# Side-chain swaps in a nanobody against UPF0235 protein TBH_C2607

The target was UPF0235 protein TBH_C2607 from *Thiolapillus brandeum*.

Target sequence: MSSSWYRTDGEDLLLFIRVQPRSSKDGFAEVMENVRKLRIKAAPVDGKANNHLIRYLSKRLGIPKSRIQVETGHTSRNKRIRLKGLHKLPDDLD

Starting nanobody, numbered sequentially along the chain: QVQLQESGGGLVQPGGSLRLSCAASGTDISLSIMGWYRQAPGKERELVASINFDGSTKYAESVEGRFTISRDNVKNTLYLQMNSLKPEDTAMYYCRDIFLESWGQGTQVTVSS

The predicted pose of the binder on its target:
């Protein structure tokens, strides 16, 4: 159900993510109720967790960090993330 | 910050109808997961209906076919149309932004003969 956790918005993609910090590995996990779980190794200090999330997504998706924006949920585990100028995800996430 | 303000509750006879509204600010409901919950006295809050950002909906079995969740993205307002009301529907009804985990204050619905 990959399409149920992200959507296009003009030339961008919006992702609906629940972050699980303090994980042993970074990586996408299951979709639950239209939200995709994303495990990250970072501690749950909000600023560091968000920076780690952005770096992981930049590497995973092959786009610059400047095209990744946390739109809502800066201090929440549930985050809406904008990927500027990206119109599809890699097939293994779709 | 998210603010959710419910209205439209009241007293109604069995078989009657009500339409609940939830005016939202601090969130764009078209880009969130929105829901209506209810809580009868002595019971836990339960999900009644939800609408996802893609417009897909889910309903509790007890209300399916009688209740309809919808939204107006221009007014940023969530609705619950409640038809064929039963005494068992008596509860405080709450609007929720499920994604951001925010609650409204609630509006009372009382169905009695």
């Amino acid at each position: 159900m990959s399409s149920s956790w992200y959507r296009t918005d003009g030339e961008d993609l919006l992702l609906f993510i629940r972050v699980q910090p303090r994980s042993s590995k970074d990586g996408f996990a299951e979709v639950m109720e239209n939200v995709r779980k994303l495990r990250i190794k970072a501690a749950p200090v909000d600023g560091k967790a968000n920076n780690h999330l952005i770096r992981y997504l930049s590497k995973r998706l092959g786009i610059p960090k400047s095209r990744i924006q946390v739109e809502t949920g800066h201090t929440s585990r549930n985050k809406r993330i904008r990927l500027k100028g990206l119109h599809k995800l890699p097939d293994d996430l779709d | 910050q998210v603010q959710l303000q419910e209205s439209g509750g009241g007293l109604v006879q069995p078989g009657g109808s009500l339409r609940l509204s939830c005016a939202a600010s601090g969130t764009d409901i078209s880009l969130s997961i929105m829901g209506w919950y209810r809580q009868a006295p002595g019971k836990e809050r339960e999900l009644v209906a939800s609408i996802n950002f893609d417009g897909s909906t889910k309903y509790a079995e007890s209300v399916e076919g009688r209740f309809t969740i919808s939204r107006d993205n221009v007014k940023n307002t969530l609705y619950l149309q409640m038809n064929s009301l039963k005494p068992e529907d008596t509860a405080m009804y709450y609007c929720r932004d499920i994604f951001l985990e925010s609650w409204g204050q609630g509006t009372q619905v009382t169905v009695s003969s």

All structures were modeled, so every effect on binding is a prediction rather than a measurement.

## CDR2 and the flanking loops

The first mutant was F53L+F99G+L100H. In the starting nanobody, F53 lay against target W5, R7 and F16, and L100 grazed target T72. Nanobody F99 nestled among target F16, V35, N78, K79 and R80, with a backbone hydrogen bond to N78. Predicted affinity was far lower than at the start. No reliable pose emerged, possibly because two aromatic contacts were removed together.

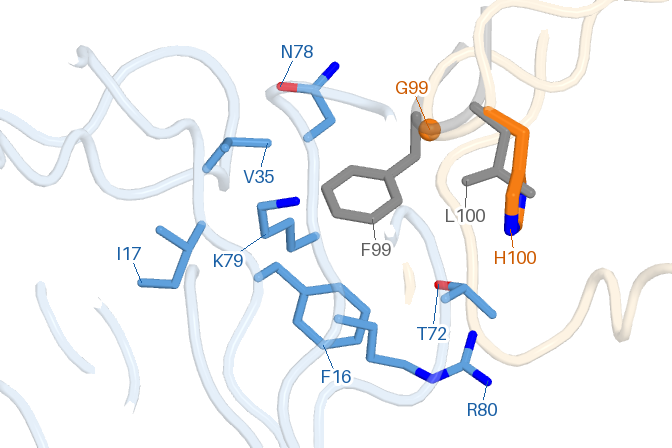
F99G and L100H laid onto the earlier pose, with old side chains gray, new ones orange and target residues, including F16, T72 and N78, blue. In every panel, a dashed line is a polar contact in that particular model; a bond that most other predictions lack is treated as absent in the text.

N52S, also made in the starting design, shortened a CDR2 residue that rested on target N34 and hydrogen-bonded to it. The swap was predicted to boost binding, and this mutant became the running best. Serine kept the hydrogen bond without the packing, suggesting that a smaller polar group fitted more easily beside the target's amide.

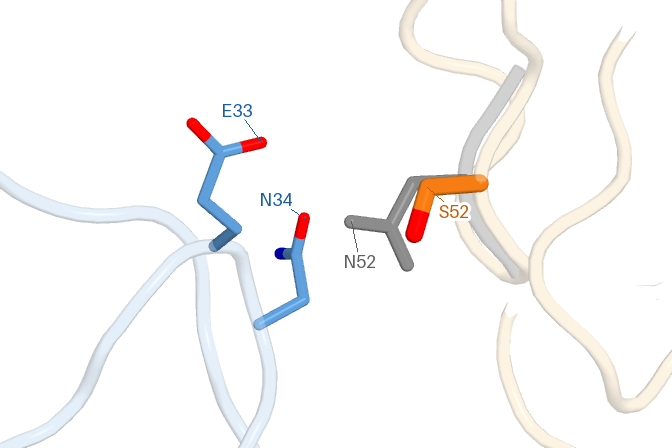
N52S beside target E33 and N34.

L31N+F53T+K58L altered CDR1 and CDR2. In the running best, L31 contacted target L14 and R80, and K58 formed a salt bridge with target E33. Nanobody F53 covered target W5, R7, F16 and N34, with a backbone hydrogen bond to R7. The combination was predicted to be strongly deleterious. It could not be placed confidently, perhaps because it gave up both nonpolar surface and a charge pair.

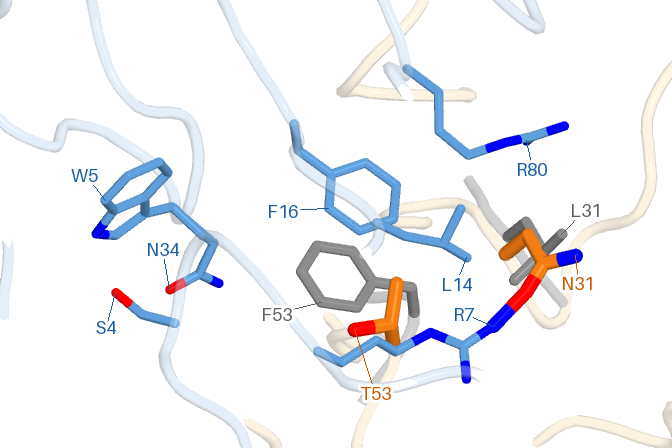
F53T and L31N with target W5, R7, L14, F16 and R80.

L31Y put an aromatic ring in place of the leucine lying against target L14 and R80. Predicted affinity was much lower, and the binding mode was unresolved. Tyrosine may have been too bulky for the space that leucine occupied.

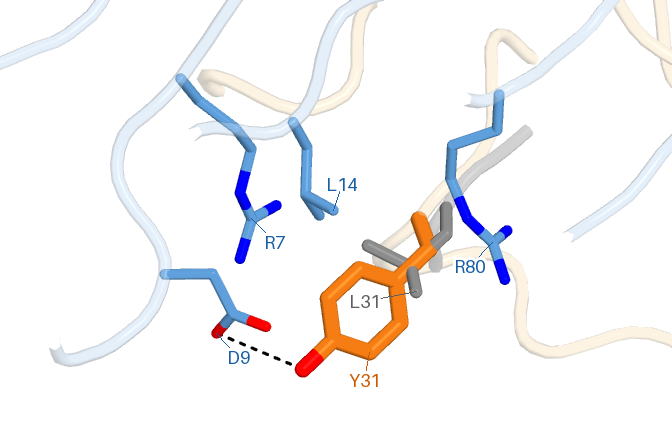
L31Y near target R7, D9, L14 and R80.

L31M+S52D+I98V changed the same leucine, the serine bonded to target N34, and a CDR3 isoleucine that brushed target N78. This mutant was far inferior by the score and had no dependable pose. A new carboxylate near target E33 could have been repelled, although its effect was not isolated.

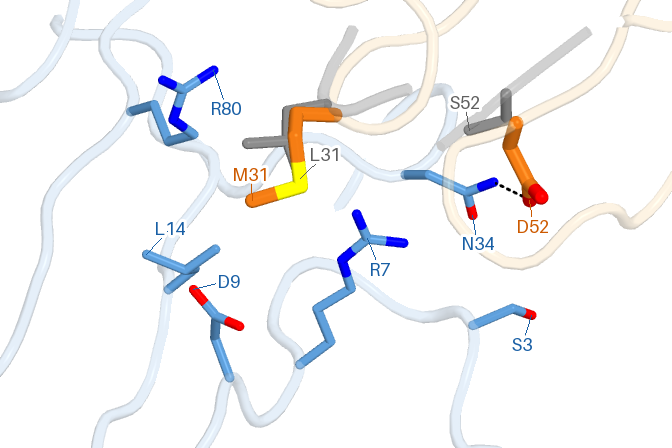
L31M and S52D with target L14, N34 and R80.

S52W replaced the small hydrogen-bonding partner of target N34 with a large ring system. It was predicted to diminish binding. Tryptophan lay against target E33 and N34, but the hydrogen bond disappeared, as did the salt bridge from nanobody K58 to target E33. The added packing apparently did not repay these polar losses.

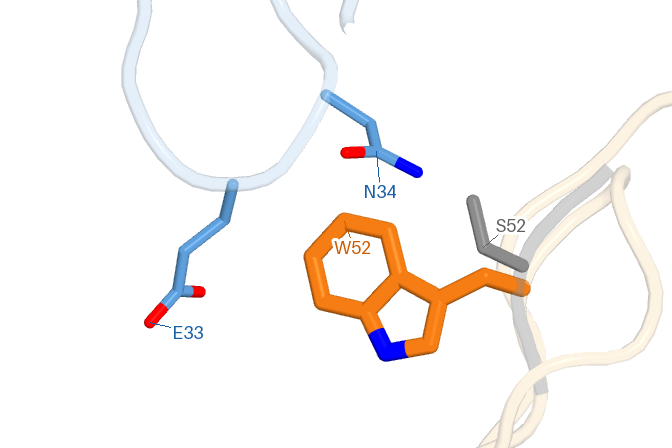
S52W next to target E33 and N34.

## The aromatic contacts around target F16

F99L substituted an aliphatic side chain for the CDR3 ring seated among target F16, V35 and N78 to R80. Predicted affinity was far lower than for the running best, still the N52S mutant. No convincing complex was obtained. Hydrophobicity alone seemed insufficient here, where a flat ring can meet both target F16 and the long stems of target K79 and R80.

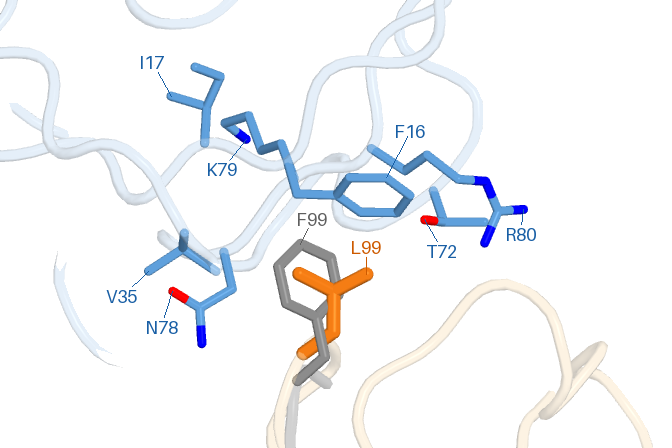
F99L among target F16, V35, N78, K79 and R80.

F53V+F99P+L100F replaced both rings touching target F16, along with a leucine that skimmed target T72, G73 and N78. The set was predicted to diminish binding sharply, and its placement was uncertain. A ring at position 100 apparently could not compensate, and proline may also have distorted the backbone that bonded to target N78.

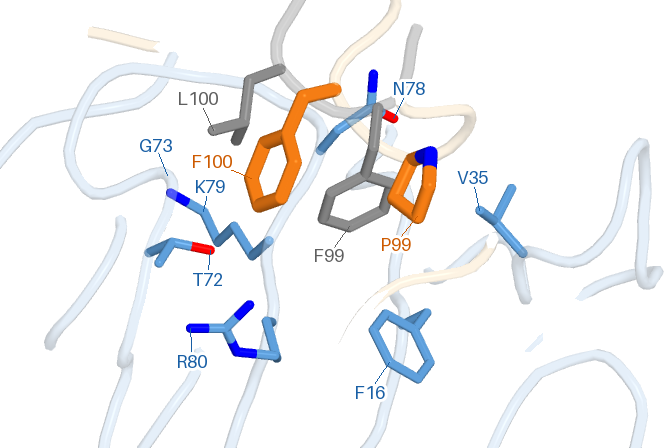
F99P and L100F with target F16, T72, G73 and N78.

F53D+S56Y+E101Y changed the ring over target W5 and F16, a serine in light contact with target N34, and the glutamate paired with target R18. By the score, the mutant was greatly inferior. No pose was reliable enough to interpret, but both a charge on an aromatic patch and the removal of a salt bridge were plausible costs.

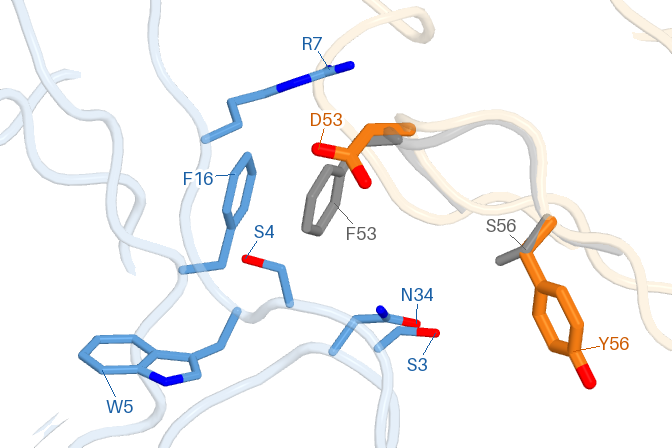
F53D and S56Y laid onto the earlier pose, near target W5, R7, F16 and N34.

F99I introduced a beta-branched residue where phenylalanine had spanned target F16, V35 and N78 to R80. The swap was predicted to be highly deleterious and left the complex poorly defined. Like leucine, isoleucine probably lacked the reach and shape to cover this surface.

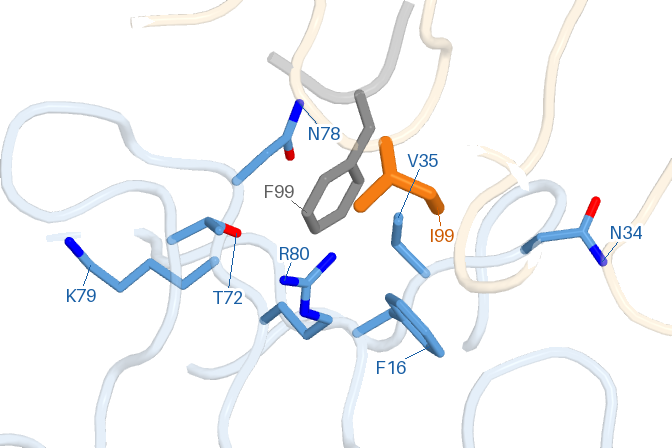
F99I facing target F16, V35, N78 and R80.

S30L+L31I+F99V combined another swap of that ring with two in CDR1, where S30 made a backbone hydrogen bond to target R7 and L31 met target L14 and R80. Predicted affinity was much lower, with no trustworthy pose. Valine's short reach was a likely factor, but the CDR1 swaps could also have contributed.

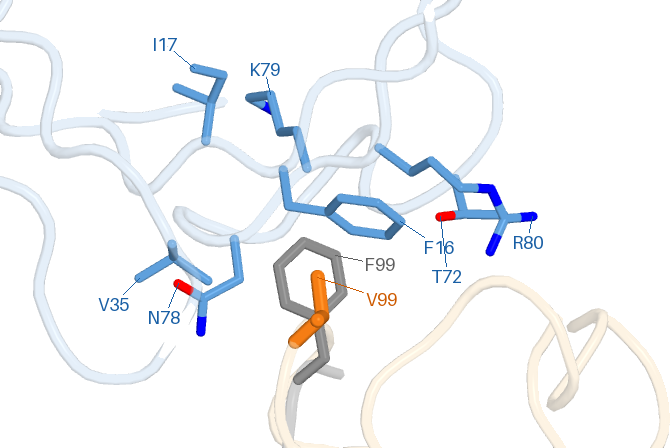
F99V with target F16, V35, K79 and R80.

## CDR1, CDR2 and the interface rim

I33V trimmed a methyl group from a CDR1 residue in marginal contact with target E33, N34 and V35. The mutant was inferior by the score. Valine retained only a faint contact with target E33, suggesting that isoleucine's extra length helped fill the edge of the interface.

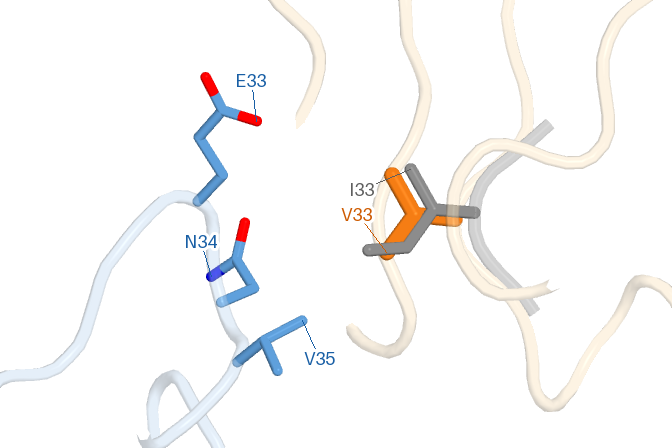
Nanobody I33V beside target E33, N34 and V35.

L31F+D54K+F99W enlarged the residues facing target L14 and F16, and reversed the charge of an aspartate that grazed target S3 and N34. Together the swaps were predicted to diminish binding greatly. The nanobody found no well-defined position, possibly because the larger rings crowded the interface, though no single swap could be blamed.

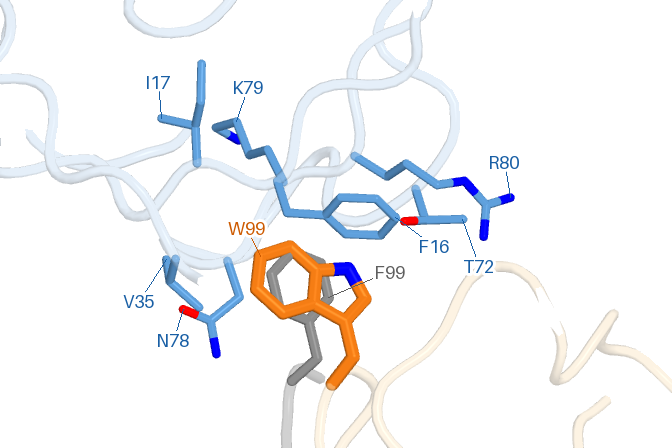
F99W amid target F16, V35, N78, K79 and R80.

M34L+D54N+L100E involved nanobody M34, which had no persistent target contact, D54 at the fringe of target S3 and N34, and L100 at the fringe of target T72, G73 and N78. Predicted affinity was higher, and all three swaps joined N52S in the running best. Nanobody N54 hydrogen-bonded to the backbone of target S3, nanobody E100 bonded to target T72, and nanobody F53 gained contact with target Y6. Turning loose rim contacts into hydrogen bonds probably helped, but the swaps were not tested separately.

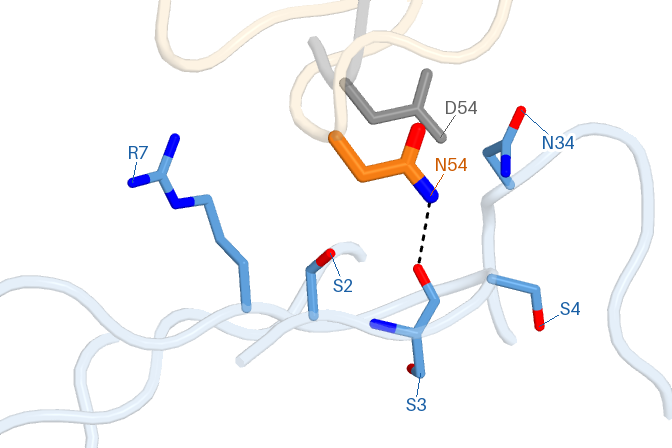
D54N near target S2, S3, S4, R7 and N34.

T57I made a CDR2 residue with no stable target contact more hydrophobic. It was predicted to be beneficial and was carried into the running best. Isoleucine made no lasting contact either, so the contacts did not explain the gain.

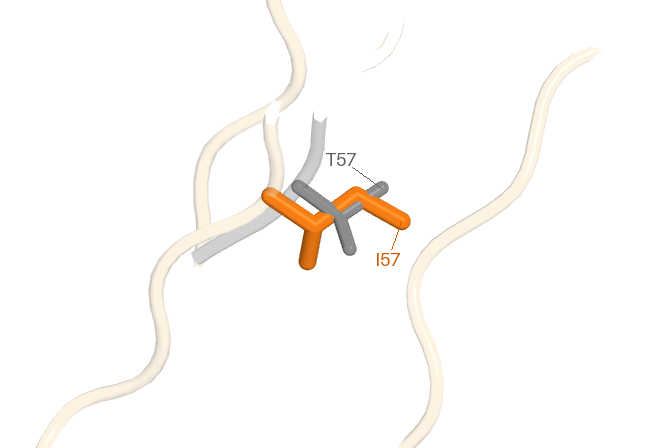
T57I, with no target residue close enough to be drawn.

## The contacts around target R80

F99M put a long, flexible side chain in place of the ring against target F16, V35 and N78 to R80. Predicted affinity was lower. Methionine kept the packing with target F16, N78 and K79 and the backbone hydrogen bond, but no longer packed against target V35 or R80. The bond from nanobody E100 to target T72 was also lost. Methionine probably mimicked the ring's reach in part, although the earlier swaps here were made in different backgrounds and were not directly comparable.

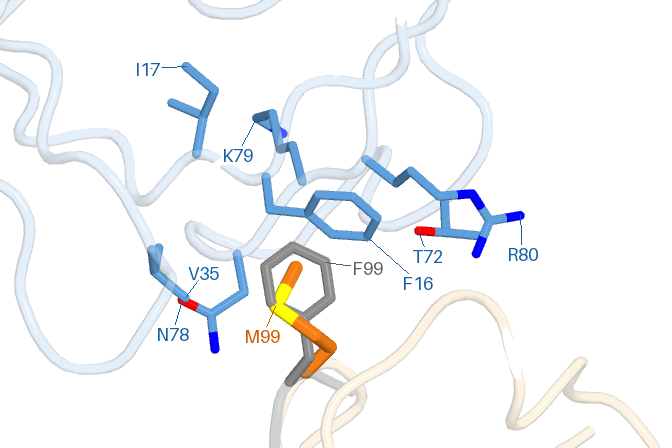
F99M with target F16, V35, T72, N78, K79 and R80.

L31S replaced a leucine that now lay against target R7, L14 and R80, with a backbone hydrogen bond to R80. The swap was predicted to be deleterious. Serine preserved both interactions with target R80 and hydrogen-bonded to target R7, but lost the packing with R7 and L14. Taken with L31Y, this suggested a preference for a medium-sized nonpolar side chain.

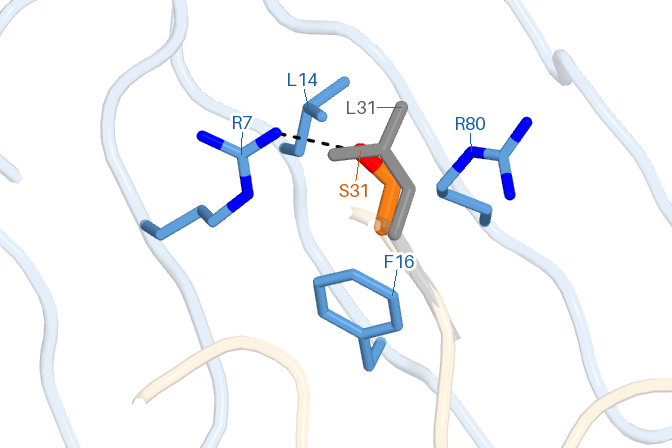
L31S near target R7, L14, F16 and R80.

## The interface as a whole

The best design overall carried M34L+N52S+D54N+T57I+L100E. It was far superior to the start by the score, and its interface was modeled with moderate confidence.

Final sequence: QVQLQESGGGLVQPGGSLRLSCAASGTDISLSILGWYRQAPGKERELVASISFNGSIKYAESVEGRFTISRDNVKNTLYLQMNSLKPEDTAMYYCRDIFEESWGQGTQVTVSS

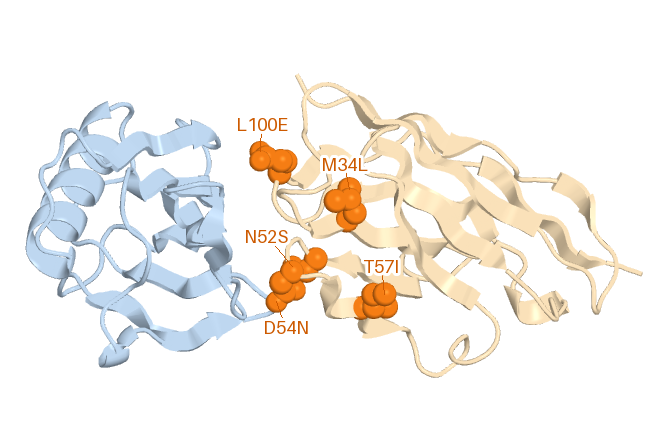
The whole final complex, with the target pale blue, the nanobody pale orange and side chains that differ from the start as orange spheres.

The predictions favored a binder built around three hydrophobic residues: F99 against target F16, V35 and N78 to R80; L31 against target R7, L14 and R80; and F53 over target W5 to R7, F16 and N34. Single swaps supported the first two, whereas F53 was changed only in combinations. Beside target N34, they favored isoleucine at nanobody position 33 and a small hydrogen-bonding serine at 52.

At the rim, the favored design was polar. Nanobody N54 and E100 hydrogen-bonded to target S3 and T72, and nanobody K58 and E101 formed salt bridges with target E33 and R18, although none of these was tested alone. Isoleucine at 57 was preferred without a steady contact. The predictions argued against aliphatic replacements at nanobody position 99, tyrosine or serine at 31, shortening the side chain at 33, and a bulky ring at 52.